The target is a methyltransferase domain from Gammaproteobacteria.

Target sequence: MTTEFYYSTNISFYNEHADDLAAQYLSKSFEEVHASWLPHLNSILNPSSVKPALASHRLPEASLLANKLSEQNAKLRFLDIGAGVGRDVKYLAELDTEKQAVEVYAVEPAQGLAALGQKFTQDLNVTWLDDALPALVKVTSLDSRFDLTLLSAIWMHIPIQERADSIRTLAKLLAPNGKLVITLRHGPCNDERQMFQVSDKELECLAESVGLTVIDTTANETDKLGRAEVYWQTLVLVHASVSTASMRSLGE

Starting minibinder: MFTEDDLDELRRRMREVAEYNRRYGLRYDEDDYARVVVDIVNEFGLDIESVADYLEELVELAKAP

Predicted structure:
């Protein structure tokens, strides 16, 4: 009746077509698909400030904790909901280096896709979870917050009546400085997949109800897979308590 | 060296974080709050070392029920 119901038809479709969908999804790079919000990812990877040079200096206990956590803040946690065959997960996990630790959590209930994704990412720091919105029970049990949460081509699969609970779960999982990126697919579906109408205005209203604010909405983007009647928007959301608009008024 | 006005503004921002978290039922751990304080200090263009003596206070303000 809930998330499991709306996924049952789509899971069958995705499992049956996993190999063909894998070829289709992997034909485009992360950068091609996500160009419009890539600057926000770069901002997460390169924060506006230089890390404190306090590692060589002994400070009061609170300062040592903050310095230690600034070094641990180089350790980033990324969540990809609807990870599919792992194109985006692989890119994100490859950002894990000696200078920047990255942990990636991949949520994919379609086991045919997840199996391909697990193989595709087998040498990377990725945790695959069979989980679903609105509850994300397994993700929530990690008791972790995420610096980036990505829903690429997922929102149209969420029934309208489950969206409020879904955004609430996503807000609670979002790190205080984290970014939630949601792509909206507009247009018809010409196969068995169940899709619901999406609206940037609806998403903005839902976000506000849980304390999130939209800091970026892209113009309509043509479909990278060439479907003429399909177009995309990307919204980037953050906790309103750290909105740059509020900070700008303070710093001007 | 930062000013007393900077410190008062940092305190105000931390109280806003606490009010926000209370309003929306958000539950951060100690590491999350420390990250918030560090990020906000950095956004003010301040050196973490220059506010080191105040970091515990700022974290406690952000955590306030």
């Amino acid at each position: 009746m809930t998330t499991e119901f709306y996924y049952s038809t789509n899971i069958s479709f995705y499992n049956e077509h996993a190999d063909d969908l894998a070829a289709q999804y992997l034909s485009k790079s992360f950068e091609e698909v996500h160009a419009s919000w890539l600057p926000h990812l770069n901002s997460i990877l390169n924060p506006s400030s230089v890390k404190p040079a306090l590692a060589s200096h002994r400070l009061p206990e609170a300062s040592l904790l903050a310095n230690k956590l600034s070094e641990q803040n180089a350790k980033l946690r990324f969540l990809d909901i609807g990870a599919g065959v792992g194109r985006d997960v692989k890119y994100l996990a490859e950002l894990d280096t000696e200078k920047q630790a990255v942990e990636v959590y991949a949520v994919e209930p379609a086991q045919g896709l997840a199996a391909l994704g697990q193989k595709f990412t087998q040498d990377l720091n990725v945790t695959w979870l069979d989980d679903a919105l609105p509850a994300l029970v397994k993700v929530t049990s990690l008791d972790s917050r995420f610096d980036l949460t990505l829903l690429s081509a997922i929102w149209m699969h969420i029934p309208i009546q489950e969206r409020a609970d879904s955004i609430r779960t996503l807000a609670k999982l979002l790190a205080p400085n984290g970014k939630l990126v949601i792509t909206l697919r507009h247009g018809p579906c010409n196969d068995e997949r169940q899709m619901f109408q999406v609206s940037d205005k609806e998403l903005e209203c839902l976000a506000e109800s849980v304390g999130l604010t939209v800091i970026d909405t892209t113009a309509n983007e043509t479909d990278k897979l060439g479907r003429a009647e399909v177009y995309w928007q990307t919204l980037v959301l953050v906790h309103a308590s750290v909105s740059t608009a509020s900070m700008r008024s303070l710093g001007e | 060296m930062f000013t007393e006005d900077d410190l008062d503004e940092l305190r105000r921002r931390m109280r806003e974080v606490a009010e926000y978290n209370r309003r929306y039922g958000l539950r951060y751990d100690e590491d999350d709050y420390a990250r918030v304080v560090v990020d906000i200090v950095n956004e003010f263009g301040l050196d973490i070392e220059s506010v080191a003596d105040y970091l515990e206070e700022l974290v406690e303000l952000a955590k306030a029920p």

All structures and binding changes described here are computational predictions, not experimental observations.

## Candidate 1: Gly25

The first mutation takes binder glycine 25 to aspartate, at a loop position that only grazes target Lys172. Predicted affinity is higher, and this becomes the current lead. Asp25 forms a salt bridge with that lysine, so the gain probably comes from giving a nearby positive charge a partner.

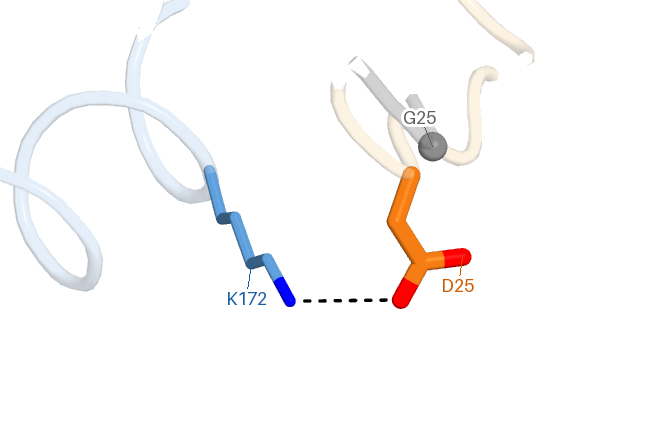
Glycine 25 to aspartate beside target Lys172, with the old residue gray, the new one orange and target residues blue. In every panel, a dashed line is a polar contact in that particular model; the text counts only contacts that most of the models share.

## Candidate 2: Tyr20, Ala34, Glu49, Val59

The mutations are tyrosine 20 to leucine, alanine 34 to tryptophan, glutamate 49 to asparagine and valine 59 to phenylalanine. Tyr20, in helix 1, hydrogen-bonds to target His239 and the backbone of Gly211 and Ala240. The others touch target Leu69, His57 and Leu65, respectively.

This scores far below the current lead and cannot be placed reliably on the target. Leucine lacks tyrosine's hydrogen-bonding hydroxyl, though the bulky new rings could also be responsible.

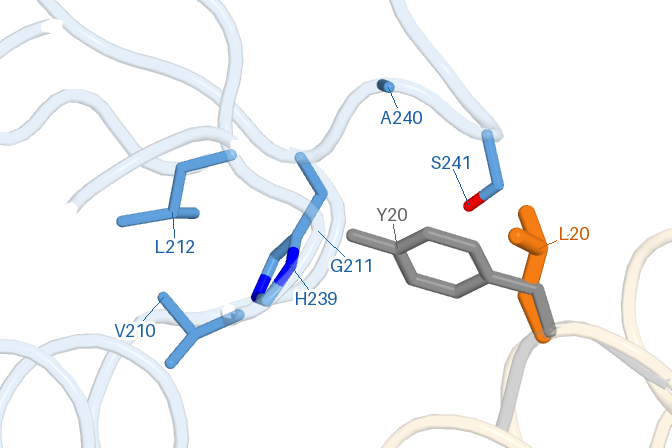
Tyrosine 20 to leucine, overlaid on the earlier pose near target Gly211 and His239.

## Candidate 3: Arg22, Val38, Asp39, Glu49

Here arginine 22 goes to lysine, valine 38 to lysine, aspartate 39 to asparagine and glutamate 49 to phenylalanine. Arg22 has no stable contact, Val38 rests on target Leu69, and Asp39 and Glu49 hydrogen-bond to target Asn177 and His57, respectively.

The set is predicted to improve binding and is carried forward. The binder shifts, and Phe49 in helix 3 lies against target Leu59, Ala62, Ala66, Asn67 and Ser70. Lys38 hydrogen-bonds to the target backbone at Leu69 and Glu71, while Asn39 stays against target Asn177. Covering small helical side chains with a ring plausibly helps, but no mutation is isolated.

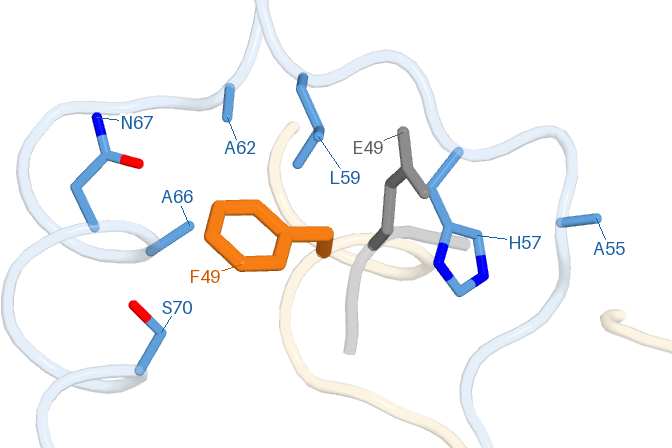
Glutamate 49 to phenylalanine, with target His57, Leu59, Ala62, Ala66 and Ser70.

## Candidate 4: Met1, Arg12, Tyr28, Leu55

This candidate changes methionine 1 to aspartate, arginine 12 to glycine, tyrosine 28 to glutamate and leucine 55 to valine. The first two lack lasting contacts; Tyr28 touches target Pro176, and Leu55 meets target Leu65 and Ala66.

Predicted affinity is much lower, with no dependable binding mode. Lost hydrophobic packing is a reasonable guess, and glycine may also destabilize helix 1.

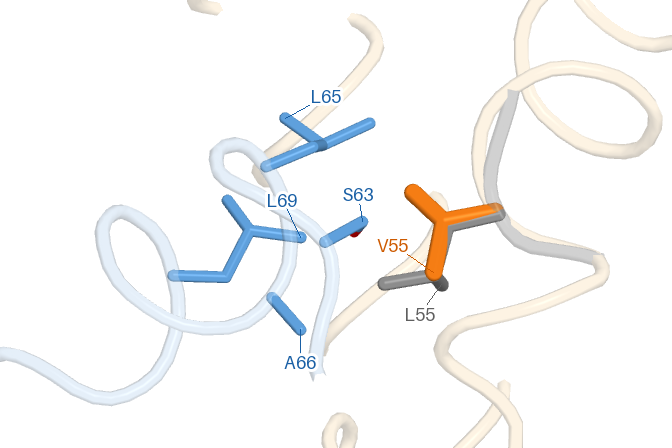
Leucine 55 to valine, overlaid on the earlier pose near target Leu65 and Ala66.

## Candidate 5: Tyr20, Arg27, Asp29, Leu55

Next come tyrosine 20 to asparagine, arginine 27 to glutamine, aspartate 29 to glutamate and leucine 55 to alanine. Tyr20 bonds to target Gly211 and His239, Arg27 brushes target Arg145, Asp29 pairs with that arginine, and Leu55 covers target Leu65 and Ala66.

The candidate is predicted to bind far worse. Asn20 touches only target Ser241, and Ala55 only target Leu65. Gln27 gains a backbone hydrogen bond to target Arg145, but the salt bridges there disappear and Glu29 approaches the like-charged target Asp143. Several losses probably add up.

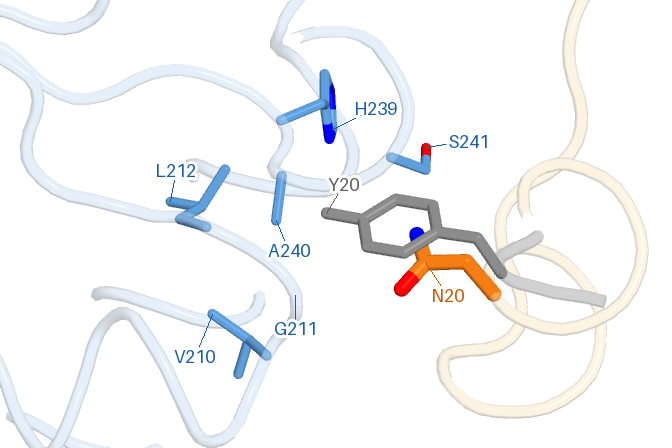
Tyrosine 20 to asparagine, with target Gly211, His239 and Ser241.

## Candidate 6: Arg27

The only mutation is arginine 27 to aspartate, at a loop residue that barely reaches target Arg145. It scores far below the current lead, and no convincing pose emerges. That faint contact doesn't explain the result; perhaps another acid between binder Asp25 and Asp29 distorts the loop.

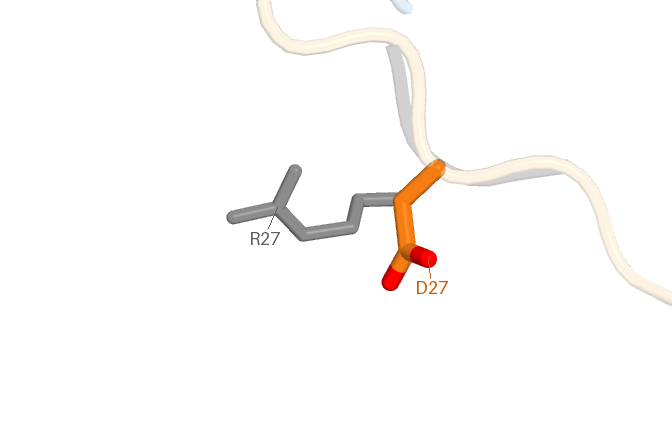
Arginine 27 to aspartate, overlaid on the earlier pose, with no target residue close enough to draw.

## Candidate 7: Tyr20

Mutating tyrosine 20 to glutamate replaces the ring lying against target Gly211, His239 and Ser241. This alone is predicted to impair binding severely. Glu20 touches only target Ser241, the tyrosine's hydrogen bonds vanish, and binder Asp29 and Asp31 lose their salt bridges. The ring and its hydroxyl appear to anchor the wider interface.

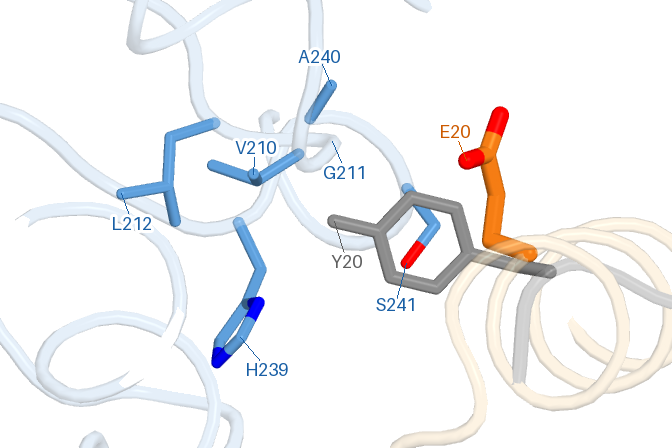
Tyrosine 20 to glutamate, with target Gly211, His239 and Ser241.

## Candidate 8: Asp29, Asp31, Asn39, Phe49

This set takes aspartate 29 to glutamate, aspartate 31 to tryptophan, asparagine 39 to serine and phenylalanine 49 to asparagine. On the target, the aspartates pair with Arg145 and Lys68, the asparagine touches Asn177, and the ring covers the patch around Ala66.

Predicted affinity is far lower. Glu29 again sits near target Asp143, and Asn49 gives up most of the ring's packing, though it hydrogen-bonds to target Ser70. Trp31 settles around target Leu65 and Leu69, apparently too little compensation for the lost salt bridges and aromatic contact.

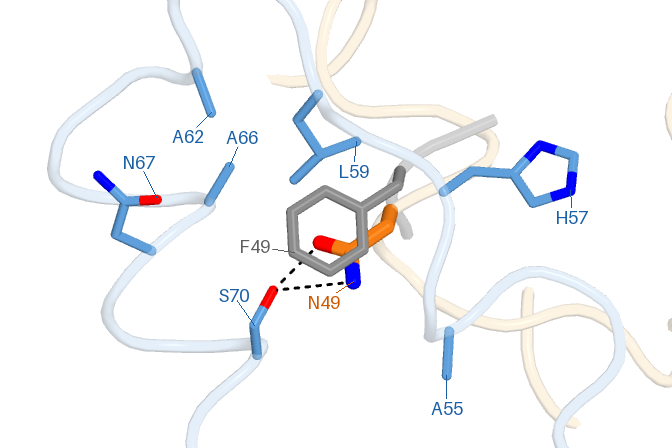
Phenylalanine 49 to asparagine, with target Leu59, Ala66, Asn67 and Ser70.

## Candidate 9: Tyr20, Tyr28, Asp29, Leu55

Tyrosine 20 to glutamate returns with tyrosine 28 to histidine, aspartate 29 to leucine and leucine 55 to phenylalanine. The old residues' target partners include His239, Pro176, Arg145 and Leu65, respectively.

The combination is predicted to bind much worse, and its placement is uncertain. Glu20 could be enough to explain this, so little can be inferred about the rest.

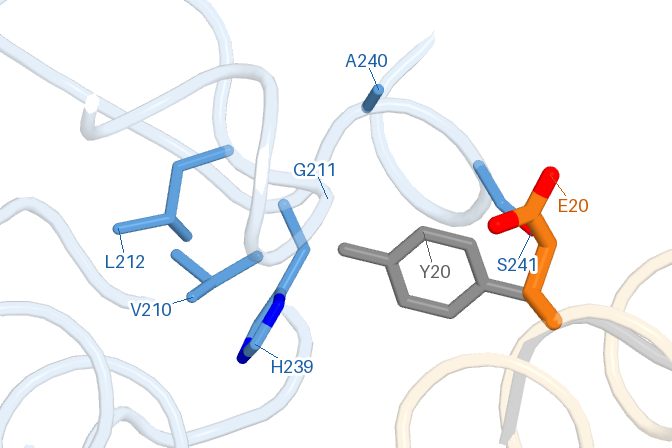
Tyrosine 20 to glutamate, overlaid on the earlier pose near target Gly211 and His239.

## Candidate 10: Arg27, Val37, Ser50, Pro65

The mutations are arginine 27 to glycine, valine 37 to alanine, serine 50 to aspartate and proline 65 to alanine. Arg27 skims target Arg145, and the others have no persistent contact.

This scores above the current lead and replaces it. The backbones of Gly27 and Leu26 now hydrogen-bond to target Arg145, although Asp29 loses its salt bridge. Asp50 just reaches target Ala53. Glycine may let the loop fit around the arginine, but its contribution cannot be separated from the others.

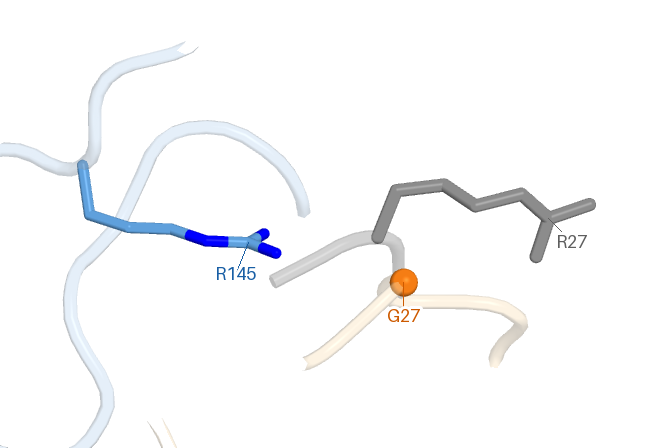
Arginine 27 to glycine beside target Arg145.

## Candidate 11: Arg35

In helix 2, arginine 35 goes to glutamine. The arginine forms a salt bridge with target Asp147 but also sits near the positive target Arg77. Predicted affinity is much lower, with no trustworthy pose. The attraction to the aspartate likely outweighs any repulsion that a neutral side chain relieves.

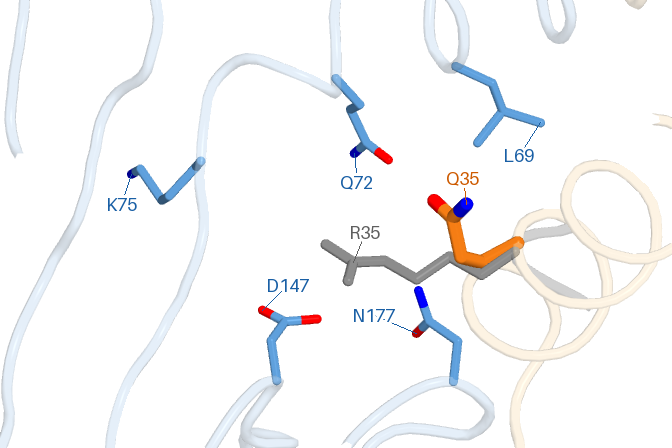
Arginine 35 to glutamine, overlaid on the earlier pose near target Asp147 and Asn177.

## Candidate 12: Leu26, Gly27, Phe49, Asp50

Here leucine 26 goes to isoleucine, glycine 27 to arginine, phenylalanine 49 to tyrosine and aspartate 50 to serine. Leu26 contacts target Lys172 and His239 and, like Gly27, bonds through its backbone to target Arg145. Phe49 covers target Ala66, Asn67 and Ser70, while Asp50 grazes target Ala53.

Together they are predicted to impair binding greatly. The backbone bonds disappear and Ile26 loses target His239. Tyr49 keeps its packing and adds hydrogen bonds to target Asn67 and Ser70, making the loop mutations the likelier cause.

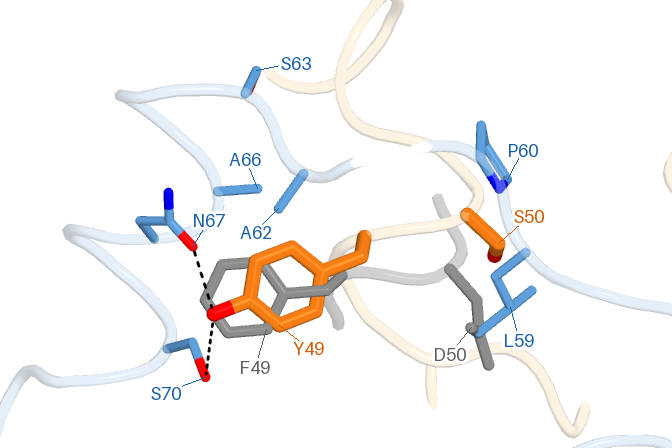
Phenylalanine 49 to tyrosine and aspartate 50 to serine, with target Ala66, Asn67 and Ser70.

## Candidate 13: Phe44

Phenylalanine 44 to methionine changes a helix 2 residue with no regular target contact. Predicted affinity is about the same, so the current lead stays. Met44 also remains off the interface, which probably explains the tolerance.

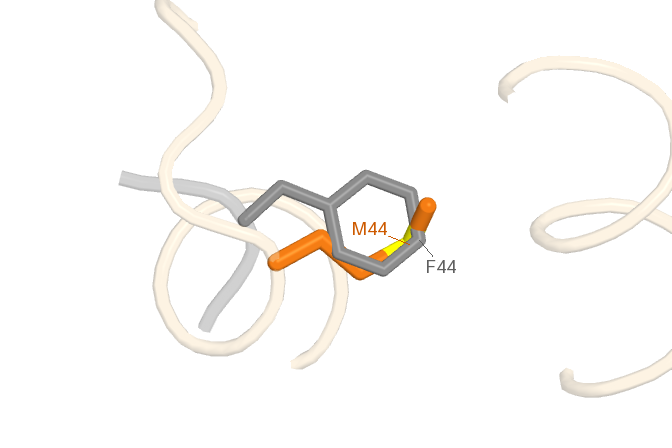
Phenylalanine 44 to methionine, with no target residue close enough to draw.

## Candidate 14: Val17

Valine 17 to alanine trims a helix 1 residue in light contact with target Ser241. It scores roughly level with the current lead and is not kept. Ala17 loses the contact, suggesting it contributes little.

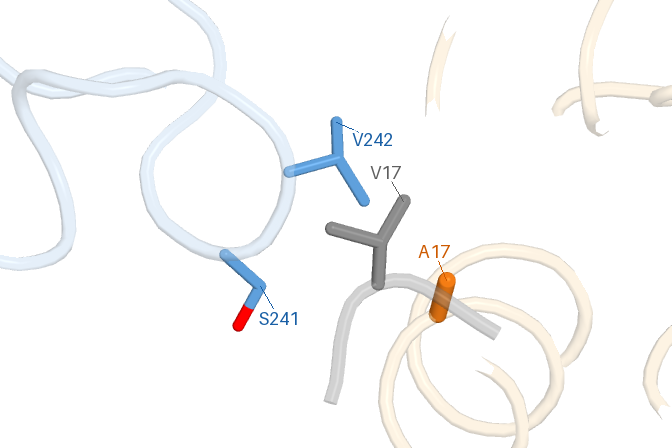
Valine 17 to alanine beside target Ser241 and Val242.

## Candidate 15: Tyr20, Lys38, Phe49, Asp50

This candidate changes tyrosine 20 to lysine, lysine 38 to valine, phenylalanine 49 to glutamate and aspartate 50 to glutamate. The rings occupy their patches around target His239 and Ala66. Lys38 now only brushes target Leu69 and Asn73, as Asp50 does target Ala53.

It is predicted to bind far worse. In a shifted pose, Lys20 makes only glancing contacts and Glu49 touches just target Leu59. Flexible, charged side chains probably cannot replace the rings' broad surfaces.

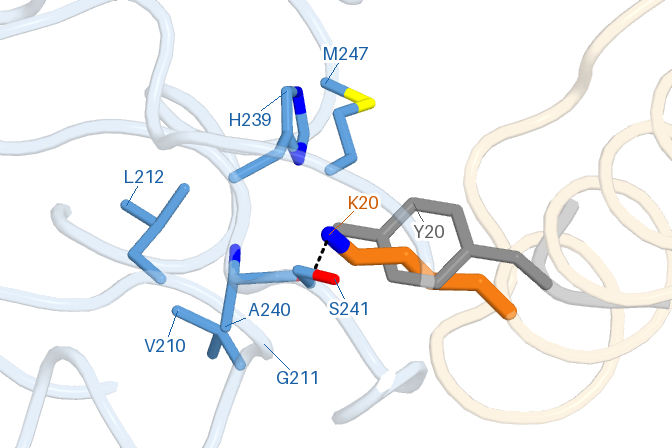
Tyrosine 20 to lysine, with target Gly211, His239, Ala240 and Ser241.

## Candidate 16: Glu16, Asp31, Ile48, Asp53

The mutations are glutamate 16 to aspartate, aspartate 31 to arginine, isoleucine 48 to serine and aspartate 53 to valine. Glu16 has no stable partner, Asp31 pairs with target Lys68, Ile48 rests on target Ala66 and Leu69, and Asp53 skims target Arg58 and Ala62.

Predicted binding is essentially unchanged, and the current lead stands. The binder shifts and helix 3 loses packing at positions 48, 49 and 55, while Arg31 finds a salt bridge with target Asp143. The new pairing may offset the losses.

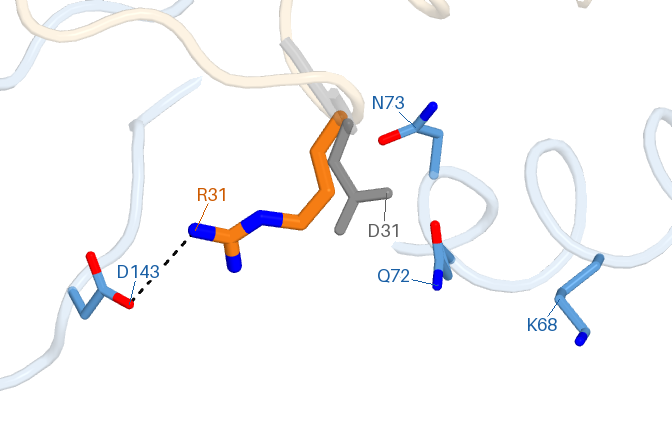
Aspartate 31 to arginine, with target Lys68 and Asp143.

## Candidate 17: Asp31, Asp32, Phe49, Asp50

This set takes aspartate 31 to tryptophan, aspartate 32 to isoleucine, phenylalanine 49 to aspartate and aspartate 50 to tyrosine. Asp31 and Asp32 pair with target Lys68 and Arg145, Phe49 covers target Ala66, and Asp50 grazes target Ala53.

It scores far below the current lead and has no reliable pose. Removing salt bridges while putting a charge on the ring's patch is the likely problem.

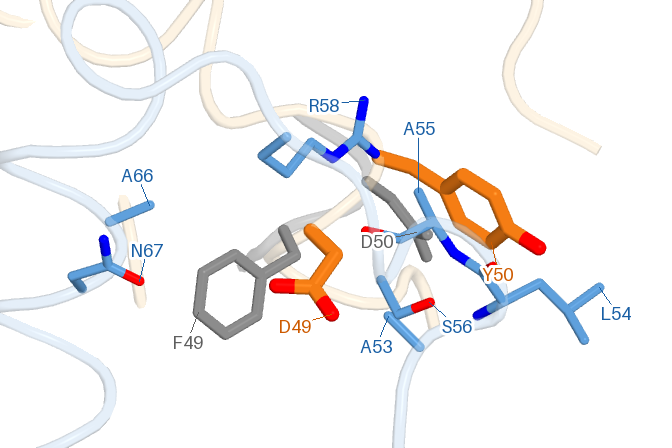
Phenylalanine 49 to aspartate and aspartate 50 to tyrosine, overlaid on the earlier pose near target Ala53, Ala66 and Asn67.

## What the predictions favor

The best design is candidate 10, which includes the mutations from candidates 1 and 3 and is predicted to bind far better than the start.

Final sequence: MFTEDDLDELRRRMREVAEYNKRYDLGYDEDDYARVAKNIVNEFGLDIFDVADYLEELVELAKAA

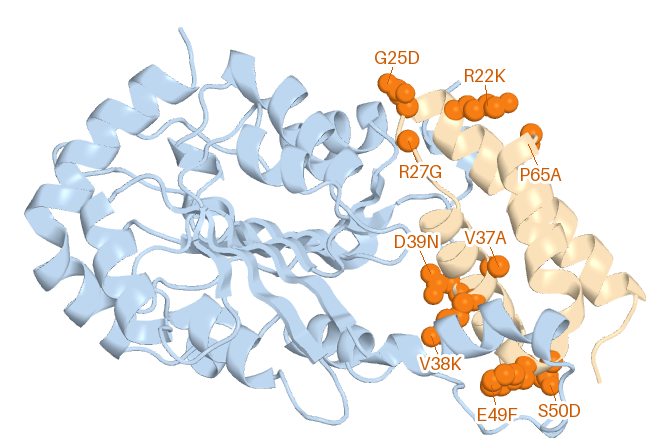
The final complex, with the target pale blue, the binder pale orange and side chains that differ from the start as orange spheres.

The predictions favor aromatic residues at binder positions 20 and 49. Tyr20 supplies packing and hydrogen bonds at target Gly211 and His239, and every candidate replacing it scores far lower. Phe49 covers target Ala66, Asn67 and Ser70, with binder Ile48 and Leu55 on the same target helix, though position 49 is never changed alone.

They also favor matched charges. Single mutations support Asp25 opposite target Lys172 and Arg35 opposite target Asp147. Evidence for Asp32 at target Arg145 is less direct, and Asp31 at target Lys68 appears replaceable. In the loop, the preferred arrangement has Leu26 and Gly27 offering their backbones to target Arg145, with Tyr28 against target Pro176.

Binder positions 17 and 44 tolerate the modest substitutions tried. The changes to avoid, by these predictions, are trading the rings at 20 and 49 for small or charged side chains, neutralizing Arg35, placing aspartate at 27, and probably lengthening Asp29 to glutamate, which brings it near target Asp143.